User: What is the target, and where does the binder sit?

Reply: It is a Verruc_Plancto-restricted protein from Verrucomicrobiota, or possibly one domain of it. The site spans its N-terminal helix and nearby helices and loops. All structures and binding effects here are computed predictions, not measurements.

User: The target sequence is: MSDLSFHYAIHQAIEKDPRYHPHAYEFVKDALHVAVKHFREGQEDQHVTGQEVLEGVRLHALEEYGPMALTILSEWGIHRGEDVGNIVYNLIETSYFGKNEGDSLEDFSGGYEFEAAFLEPFRPKTNRQEA

The starting antibody Fv, numbered sequentially along each chain, is: VH: QVQLVQSGAEVKKPGASVKVSCKGSGYTFTKHLMHWVRQAPGQRLEWIGEIFPPDGYTKYNQKFKGRVTLTVDISASTAYMELSSLRSEDTAVYYCAREQLGIFSFIWGQGTLVTVSS VL: DVVMTQSPLSLPVTPGEPASISCRSSQSLYEFFVNTPLNWYLQKPGQSPQLLIYGVSNRFSGVPDRFSGSGSGTDFTLKISRVEAEDVGVYYCMQYFHYPYTFGQGTKVEIK

Computed backbone of the complex, before any changes:
């Protein structure tokens, strides 16, 4: 698939749903590759669940952006797992992504909290009392 | 009614250039990729390249790179294919075809016969 | 370039009987989470090609349900459950996964 075809899919997705920055789409596609590599290395069936995609997002964002991950994702419109799901389904609606039977947008709910995932790894470990 | 209407048949001598036009109507010209494909007599279909009208990005089949130029005139809703340094083996019917995302070309122009003979 | 190889190249059929056309790509057209970009076209005599199947198995609007597509990776098949007289012409598979995009040689379906 050419880079032009993916950029065309992003344009179509944003035209219908303007909540997410184009970089959010690029990021989620990359995070999907991370999820497949992490959970399906060496397997013929490379289907990943919504929760596995969210883990790919966590791994990829921390690797790429470190302590800035939460801020960067927020600037792109990604605040919770459901936003990742919306991006995936927007690309399914453009026919760029395929849909597996049994998958739903609901599969992206109930994962980790973004502050816990993206801020807690970088908080100082101290004896400070929290107010 | 979505239509792609191409310019008429052309007869050219070797070494010349040809510019085929493709006027789109019945849709928003700037929302869709335009492809060019040719079919020489008795040969399979051959993809030439694509253009995205809003920003003019192109991708060419390497077989034609250096000899083919794809352009658009957004105000006229018209795409153009120019092929230079023509040879007899460039004799073919040339089609424009509009892509809808994920489907590749489902609306084709009527074709333009380009004959290259000395 | 990805070579698309169709079999058979000529397919005489009796009306009402099934037909099957094979298409094999020289490289895999698979990428996880991305629809496989493999289409089937029919070019009737004197006409431009028309889309039948996109993305391996999706019938285009207005295409009769006697047409079906299947396959994955490198092996793809178009089936016509009951051939009708209007189905004559040349059938092409086409990949748009690897640049340059490429078509098969064509399978000429004709009434015997």
């Amino acid at each position: 698939m050419s880079d032009l075809s993916f950029h065309y899919a992003i344009h179509q997705a944003i035209e219908k749903d303007p909540r997410y920055h184009p970089h959010a789409y690029e990021f989620v596609k990359d995070a999907l590759h991370v999820a497949v590599k992490h959970f399906r290395e060496g397997q013929e069936d490379q289907h990943v669940t919504g929760q596995e995609v969210l883990e790919g997002v966590r791994l990829h964002a921390l690797e790429e952006y470190g302590p800035m991950a939460l801020t960067i994702l927020s600037e792109w419109g990604i605040h919770r797992g459901e936003d990742v799901g919306n991006i995936v389904y927007n690309l399914i609606e453009t026919s760029y992504f395929g849909k597996n039977e049994g998958d739903s947008l609901e599969d992206f709910s109930g994962g980790y909290e973004f502050e816990a995932a993206f801020l807690e790894p970088f908080r100082p470990k101290t004896n400070r009392q929290e107010a | 009614q979505v239509q792609l209407v191409q310019s008429g048949a052309e007869v050219k001598k070797p070494g010349a250039s040809v510019k085929v036009s493709c006027k789109g109507s019945g849709y928003t010209f700037t929302k869709h990729l335009m492809h060019w494909v040719r079919q020489a007599p008795g040969q399979r279909l051959e993809w030439i390249g694509e253009i995205f009208p809003p920003d003019g990005y192109t991708k060419y089949n390497q077989k034609f790179k250096g000899r083919v130029t794809l352009t658009v005139d957004i105000s006229a809703s018209t795409a153009y294919m120019e092929l230079s340094s023509l040879r007899s083996e460039d004799t073919a019917v040339y089609y424009c075809a509009r892509e809808q995302l994920g489907i590749f070309s489902f609306i084709w122009g009527q074709g333009t016969l380009v004959t290259v003979s000395s | 370039d990805v070579v698309m190889t169709q079999s058979p190249l000529s397919l005489p059929v009796t009306p009402g009987e099934p037909a099957s056309i094979s298409c094999r790509s020289s490289q895999s057209l698979y990428e996880f989470f991305v629809n496989t970009p493999l289409n089937w076209y029919l070019q009737k005599p004197g006409q431009s090609p028309q889309l039948l199947i996109y993305g391996v198995s999706n019938r285009f609007s207005g295409v009769p349900d006697r047409f079906s597509g299947s396959g994955s990776g490198t092996d793809f098949t178009l089936k016509i459950s009951r051939v009708e007289a209007e189905d004559v012409g040349v059938y092409y598979c086409m990949q748009y996964f690897h640049y340059p995009y490429t078509f098969g040689q064509g399978t000429k379906v004709e009434i015997k």

Is this binder improved by heavy-chain Y57L?

Reply: The predictions suggest so. In CDR-H2, Tyr57 rests against target Leu4, while leucine reaches both Leu4 and His7, perhaps because a compact hydrophobic group fits better. Heavy-chain Glu99 also gains a backbone hydrogen bond to target Tyr8. This becomes the baseline, the design that the next round builds on and is compared with.

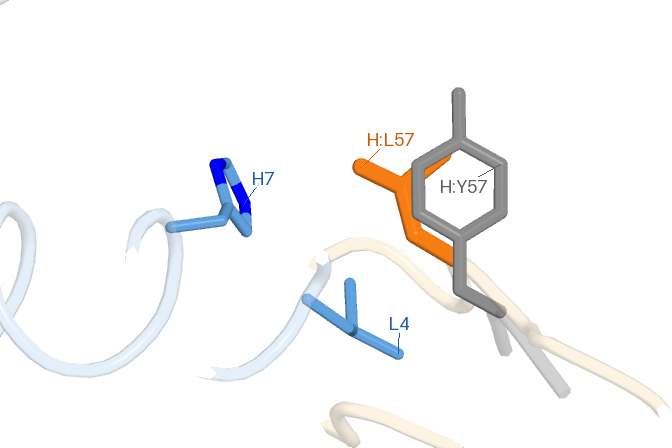
Heavy-chain Y57L beside target Leu4 and His7, with the old side chain gray, the new one orange and target residues blue. Here and below, any dashes link polar atoms that lie close in one sampled model; the text counts only contacts that most of the models share.

User: Heavy-chain Q100D and the baseline bind about equally: true or false?

Reply: True, as modelled. Glutamine and aspartate both merely graze target Tyr8 from CDR-H3, so the added charge seems to find little to act on. The baseline stays.

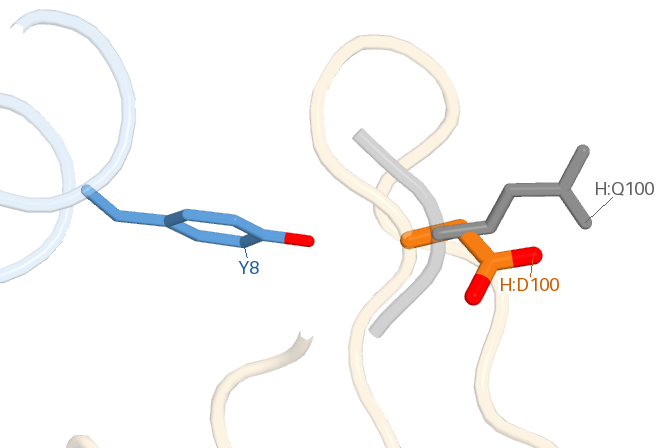
Heavy-chain Q100D near target Tyr8.

User: Characterise the effect of light-chain P37R.

Reply: Favourable: predicted binding improves. Pro37 in CDR-L1 has no stable target contact, whereas the longer arginine lies against target Tyr96. That reach may outweigh two losses: heavy-chain Leu101's contact with target Gln12, and light-chain Tyr101's hydrogen bond to target Ser5. The arginine is kept.

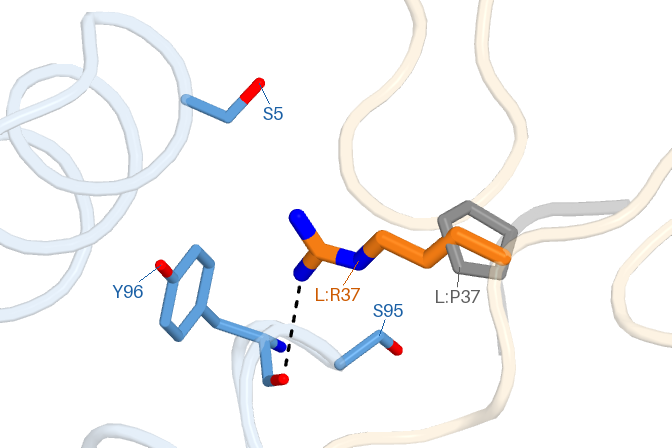
Light-chain P37R with target Ser5, Ser95 and Tyr96.

User: Does light-chain R37D improve the binder?

Reply: It appears not; computed binding worsens. The short, negative aspartate loses target Tyr96 and finds no lasting partner. CDR-H3 contacts shift too: among other changes, heavy-chain Leu101 trades target Ala9 and Thr94 for Gln12. Length or positive charge may matter at light-chain position 37, which stays arginine.

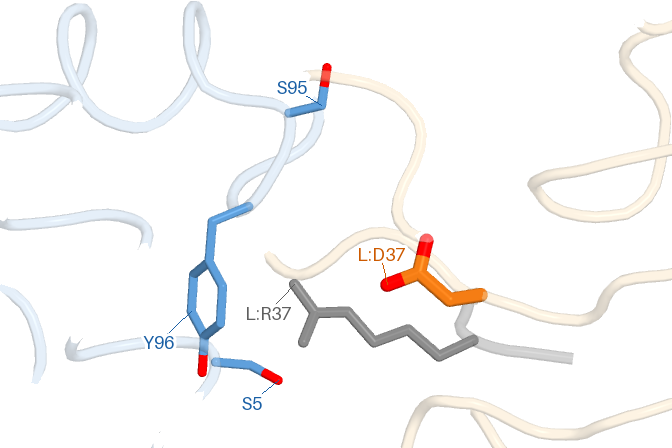
Light-chain R37D with target Ser5, Ser95 and Tyr96.

User: True or false: heavy-chain T58Y leaves binding about the same?

Reply: True, by prediction. Threonine only brushes target Leu4 from CDR-H2, and the much larger tyrosine does no more. The substitution is not kept.

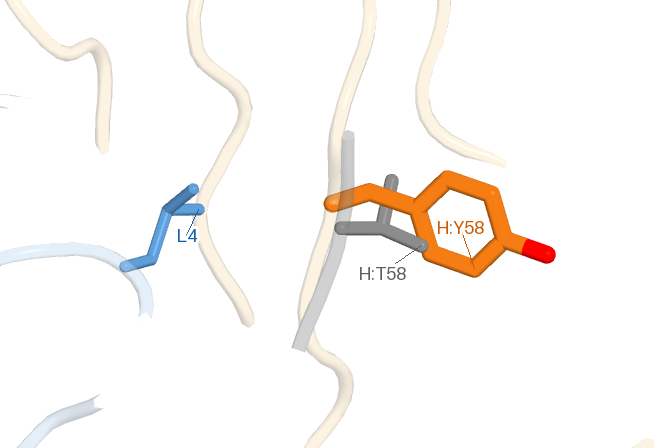
Heavy-chain T58Y near target Leu4.

User: How would you describe the effect of heavy-chain L57I?

Reply: Neutral: expected binding is essentially unaltered. Both isomers sit against target Leu4 and His7, suggesting that this patch accepts either branching pattern. Elsewhere, light-chain Phe32 exchanges target Asn100 for Val36. The baseline retains leucine.

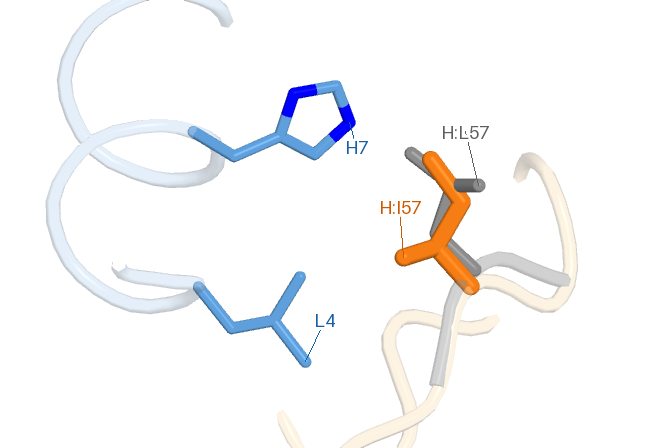
Heavy-chain L57I beside target Leu4 and His7.

User: Is heavy-chain L101W an improvement?

Reply: Apparently not; predicted binding weakens. Leu101 in CDR-H3 nestles against target Tyr8, Ala9 and Thr94. Tryptophan only skims target Tyr8, Gln12, Thr94 and Ser95, probably because it is too bulky to settle in. New hydrogen bonds from light-chain Asn35 and Arg37 do not make up the difference, so leucine stays.

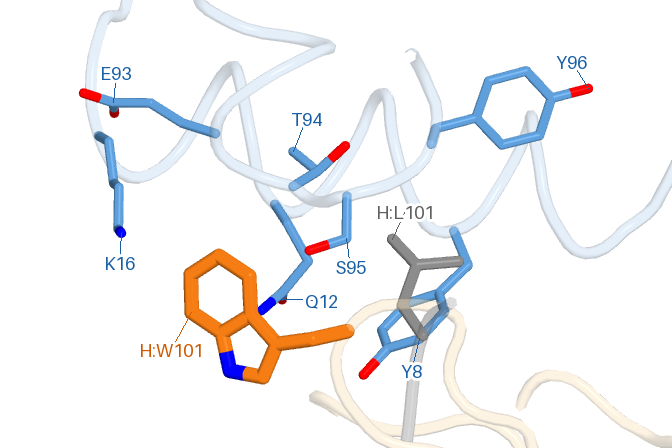
Heavy-chain L101W amid target Tyr8, Gln12, Thr94 and Ser95.

User: Suppose I claim that light-chain Y30K roughly matches the baseline. Is that true?

Reply: In the predictions, yes. Tyr30 in CDR-L1 leans on target Gln46, while lysine holds no steady contact. Light-chain Phe32 again moves from target Asn100 to Val36. The tyrosine's contact seems dispensable here, but the baseline is unchanged.

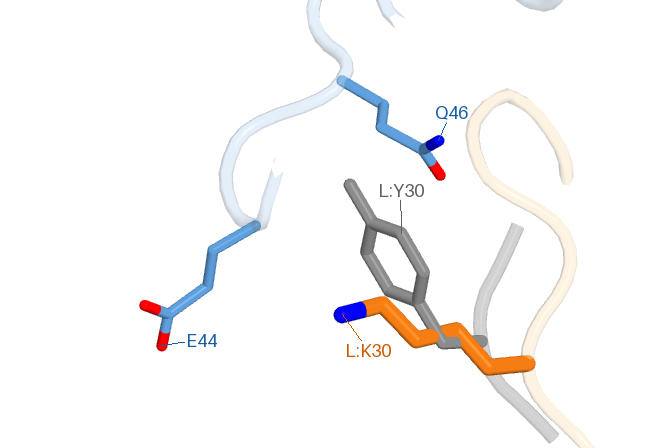
Light-chain Y30K near target Glu44 and Gln46.

User: Characterise heavy-chain E99Y together with light-chain E31S.

Reply: Neutral: modelled binding hardly moves. In CDR-H3, tyrosine contacts target Tyr8 as glutamate does. In CDR-L1, serine gives up glutamate's hydrogen bond to target His33. Nearby light-chain contacts are both gained and lost, and opposing effects could be cancelling. Neither substitution is adopted.

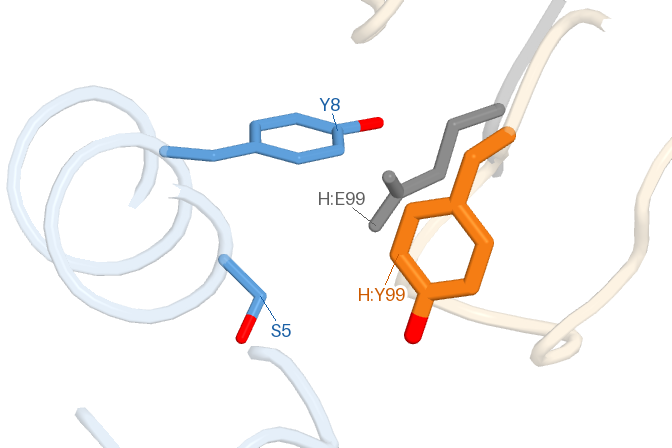
Heavy-chain E99Y beside target Ser5 and Tyr8.

User: Is the binder better with light-chain R37Y?

Reply: It seems not; binding is predicted to worsen. Tyrosine replaces arginine's contact at target Tyr96 with one at Met1 and a hydrogen bond to the Ser95 backbone. Other hydrogen bonds appear, but light-chain Tyr99 loses its hold on target Asp3 and Leu4. These mixed changes do not clearly explain the decline. Arginine remains.

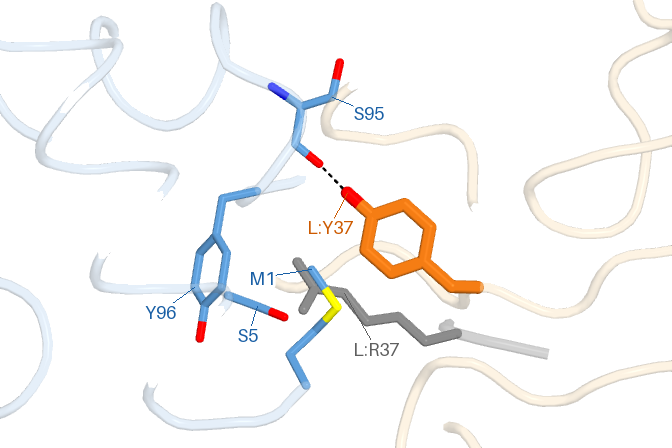
Light-chain R37Y with target Met1, Ser5, Ser95 and Tyr96.

User: Heavy-chain L33Y binds about as well as the baseline: true or false?

Reply: False; its predicted binding is far worse. Leu33 in CDR-H1 fits against target Leu4 and Tyr8. With tyrosine, the complex cannot be modelled reliably, so there are no new contacts to interpret. Crowding of a snug hydrophobic spot is a plausible cause. The substitution is dropped.

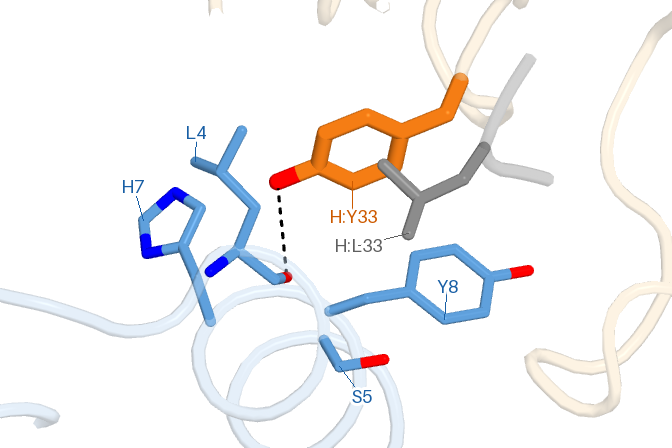
Heavy-chain L33Y with target Leu4, Ser5, His7 and Tyr8.

User: What effect does heavy-chain K59V have?

Reply: A neutral one: computed binding is about the same. Lysine and valine both meet target Leu4 from CDR-H2, so this contact probably relies on hydrocarbon rather than charge. Lysine stays.

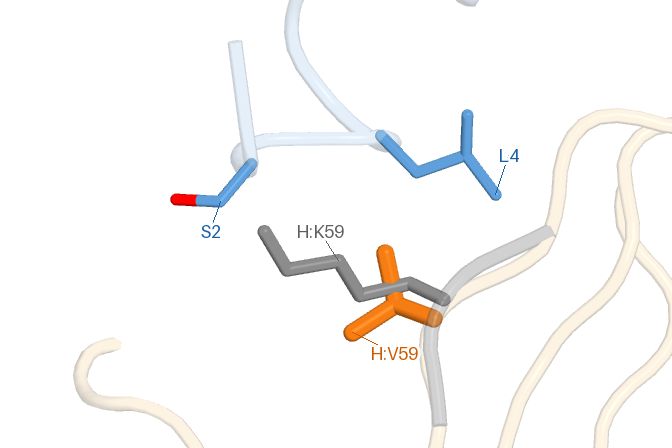
Heavy-chain K59V near target Ser2 and Leu4.

User: Do light-chain F32P and F33Y together improve the binder?

Reply: They appear to, in the predictions. In CDR-L1, Phe32 touches target Gln46, His47, Val48 and Asn100, while proline touches Val36 and Gln46. Light-chain Tyr33 preserves phenylalanine's contacts with target Leu32 and Phe97 and its backbone bond to Gly98. It also swaps target His33 for His47 and hydrogen-bonds to the Val48 backbone.

Nearby, light-chain Glu31 gains a salt bridge to target Lys29, although light-chain Arg37 leaves target Tyr96. Proline may stiffen the loop while the tyrosine hydroxyl anchors it, but this round cannot separate their effects. Both enter the baseline.

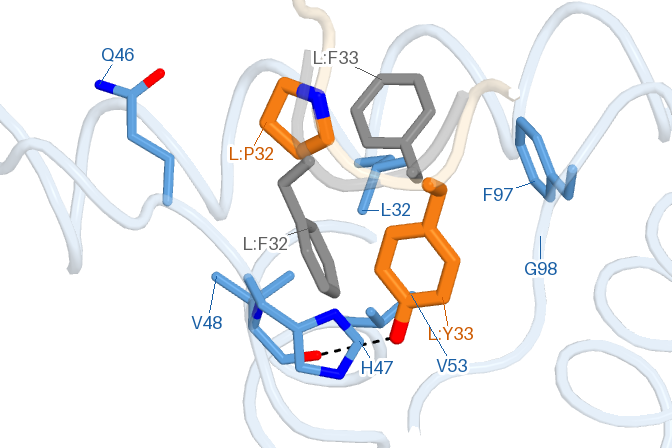
Light-chain F32P and F33Y among target Leu32, Gln46, His47, Val48, Phe97 and Gly98.

User: True or false: heavy-chain L101Y with light-chain V34N binds about like the baseline?

Reply: False; the variant is expected to bind far worse. Heavy-chain Leu101 presses against target Tyr8, Ala9 and Gln12, with a backbone hydrogen bond to Tyr8, whereas tyrosine makes only glancing contact. In CDR-L1, Val34 rests on target Tyr96 and Phe97, which polar asparagine scarcely reaches. The salt bridge to target Lys29 also disappears. Looser hydrophobic packing at either position could be responsible, and neither substitution is kept.

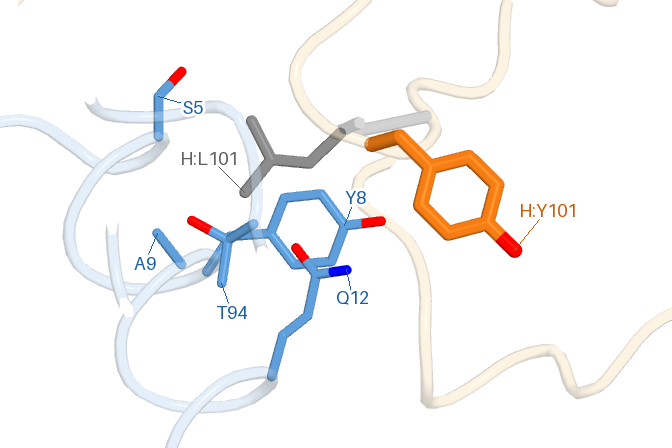
Heavy-chain L101Y with target Tyr8, Ala9, Gln12 and Thr94.

User: Describe what light-chain Y33M does to binding.

Reply: It is predicted to be neutral. Like tyrosine, methionine contacts target Leu32 and His47 and keeps the backbone bond to Gly98. It touches target Val48 without hydrogen-bonding to it, and light-chain Arg37 regains target Tyr96. Neither ring nor hydroxyl therefore seems essential, though tyrosine stays in the baseline.

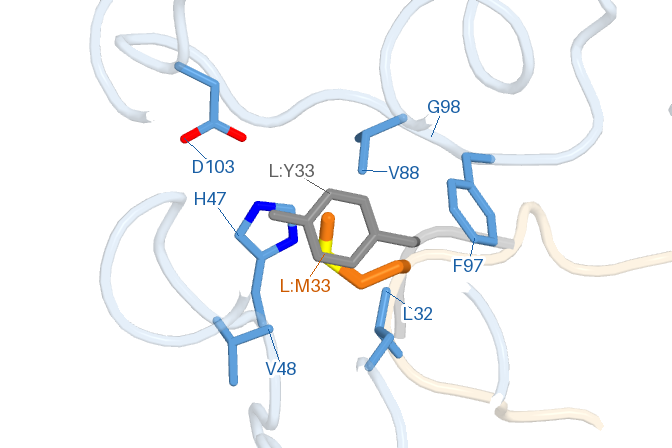
Light-chain Y33M among target Leu32, His47, Val48 and Gly98.

User: Does heavy-chain F104L make a better binder?

Reply: It appears so; modelled binding improves. Phe104 in CDR-H3 lies against target Ser95, which leucine only grazes, and light-chain Tyr99 picks up target Asp3. A smaller side chain might let its neighbours settle, but the contacts offer no clear explanation. Leucine is carried forward.

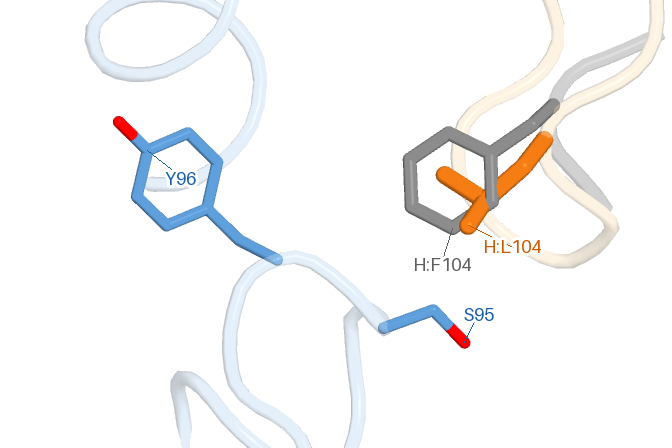
Heavy-chain F104L near target Ser95 and Tyr96.

User: Which design is best overall?

Reply: The one combining heavy-chain Y57L and F104L with light-chain F32P, F33Y and P37R. It is predicted to bind far better than the start, with a confidently modelled interface.

Its sequence is: VH: QVQLVQSGAEVKKPGASVKVSCKGSGYTFTKHLMHWVRQAPGQRLEWIGEIFPPDGLTKYNQKFKGRVTLTVDISASTAYMELSSLRSEDTAVYYCAREQLGILSFIWGQGTLVTVSS VL: DVVMTQSPLSLPVTPGEPASISCRSSQSLYEPYVNTRLNWYLQKPGQSPQLLIYGVSNRFSGVPDRFSGSGSGTDFTLKISRVEAEDVGVYYCMQYFHYPYTFGQGTKVEIK

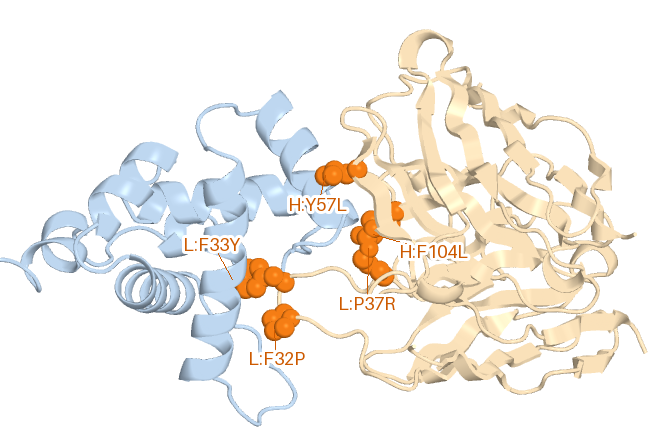
The whole final complex, with the target pale blue, the binder pale orange and side chains that differ from the start as orange spheres.

User: What does this target want from a binder?

Reply: Along the target's N-terminal helix, around Leu4, His7 and Tyr8, the predictions favour compact hydrophobic side chains: leucine at heavy-chain 33 and 101, and leucine or isoleucine at 57. Heavy-chain Phe52 and a salt bridge from heavy-chain Lys31 to target Glu15 also line this face, though neither is varied. At heavy-chain 104, leucine is preferred to phenylalanine.

In the light chain, they favour arginine at 37, and proline at 32 paired with tyrosine or methionine at 33. Light-chain Val34 and Asn35 add packing and hydrogen bonds along target Ser95 to Phe97.

They argue against large aromatics at heavy-chain 33 and 101, against proline, aspartate or tyrosine at light-chain 37, and possibly against asparagine at light-chain 34, which is seen only alongside another substitution.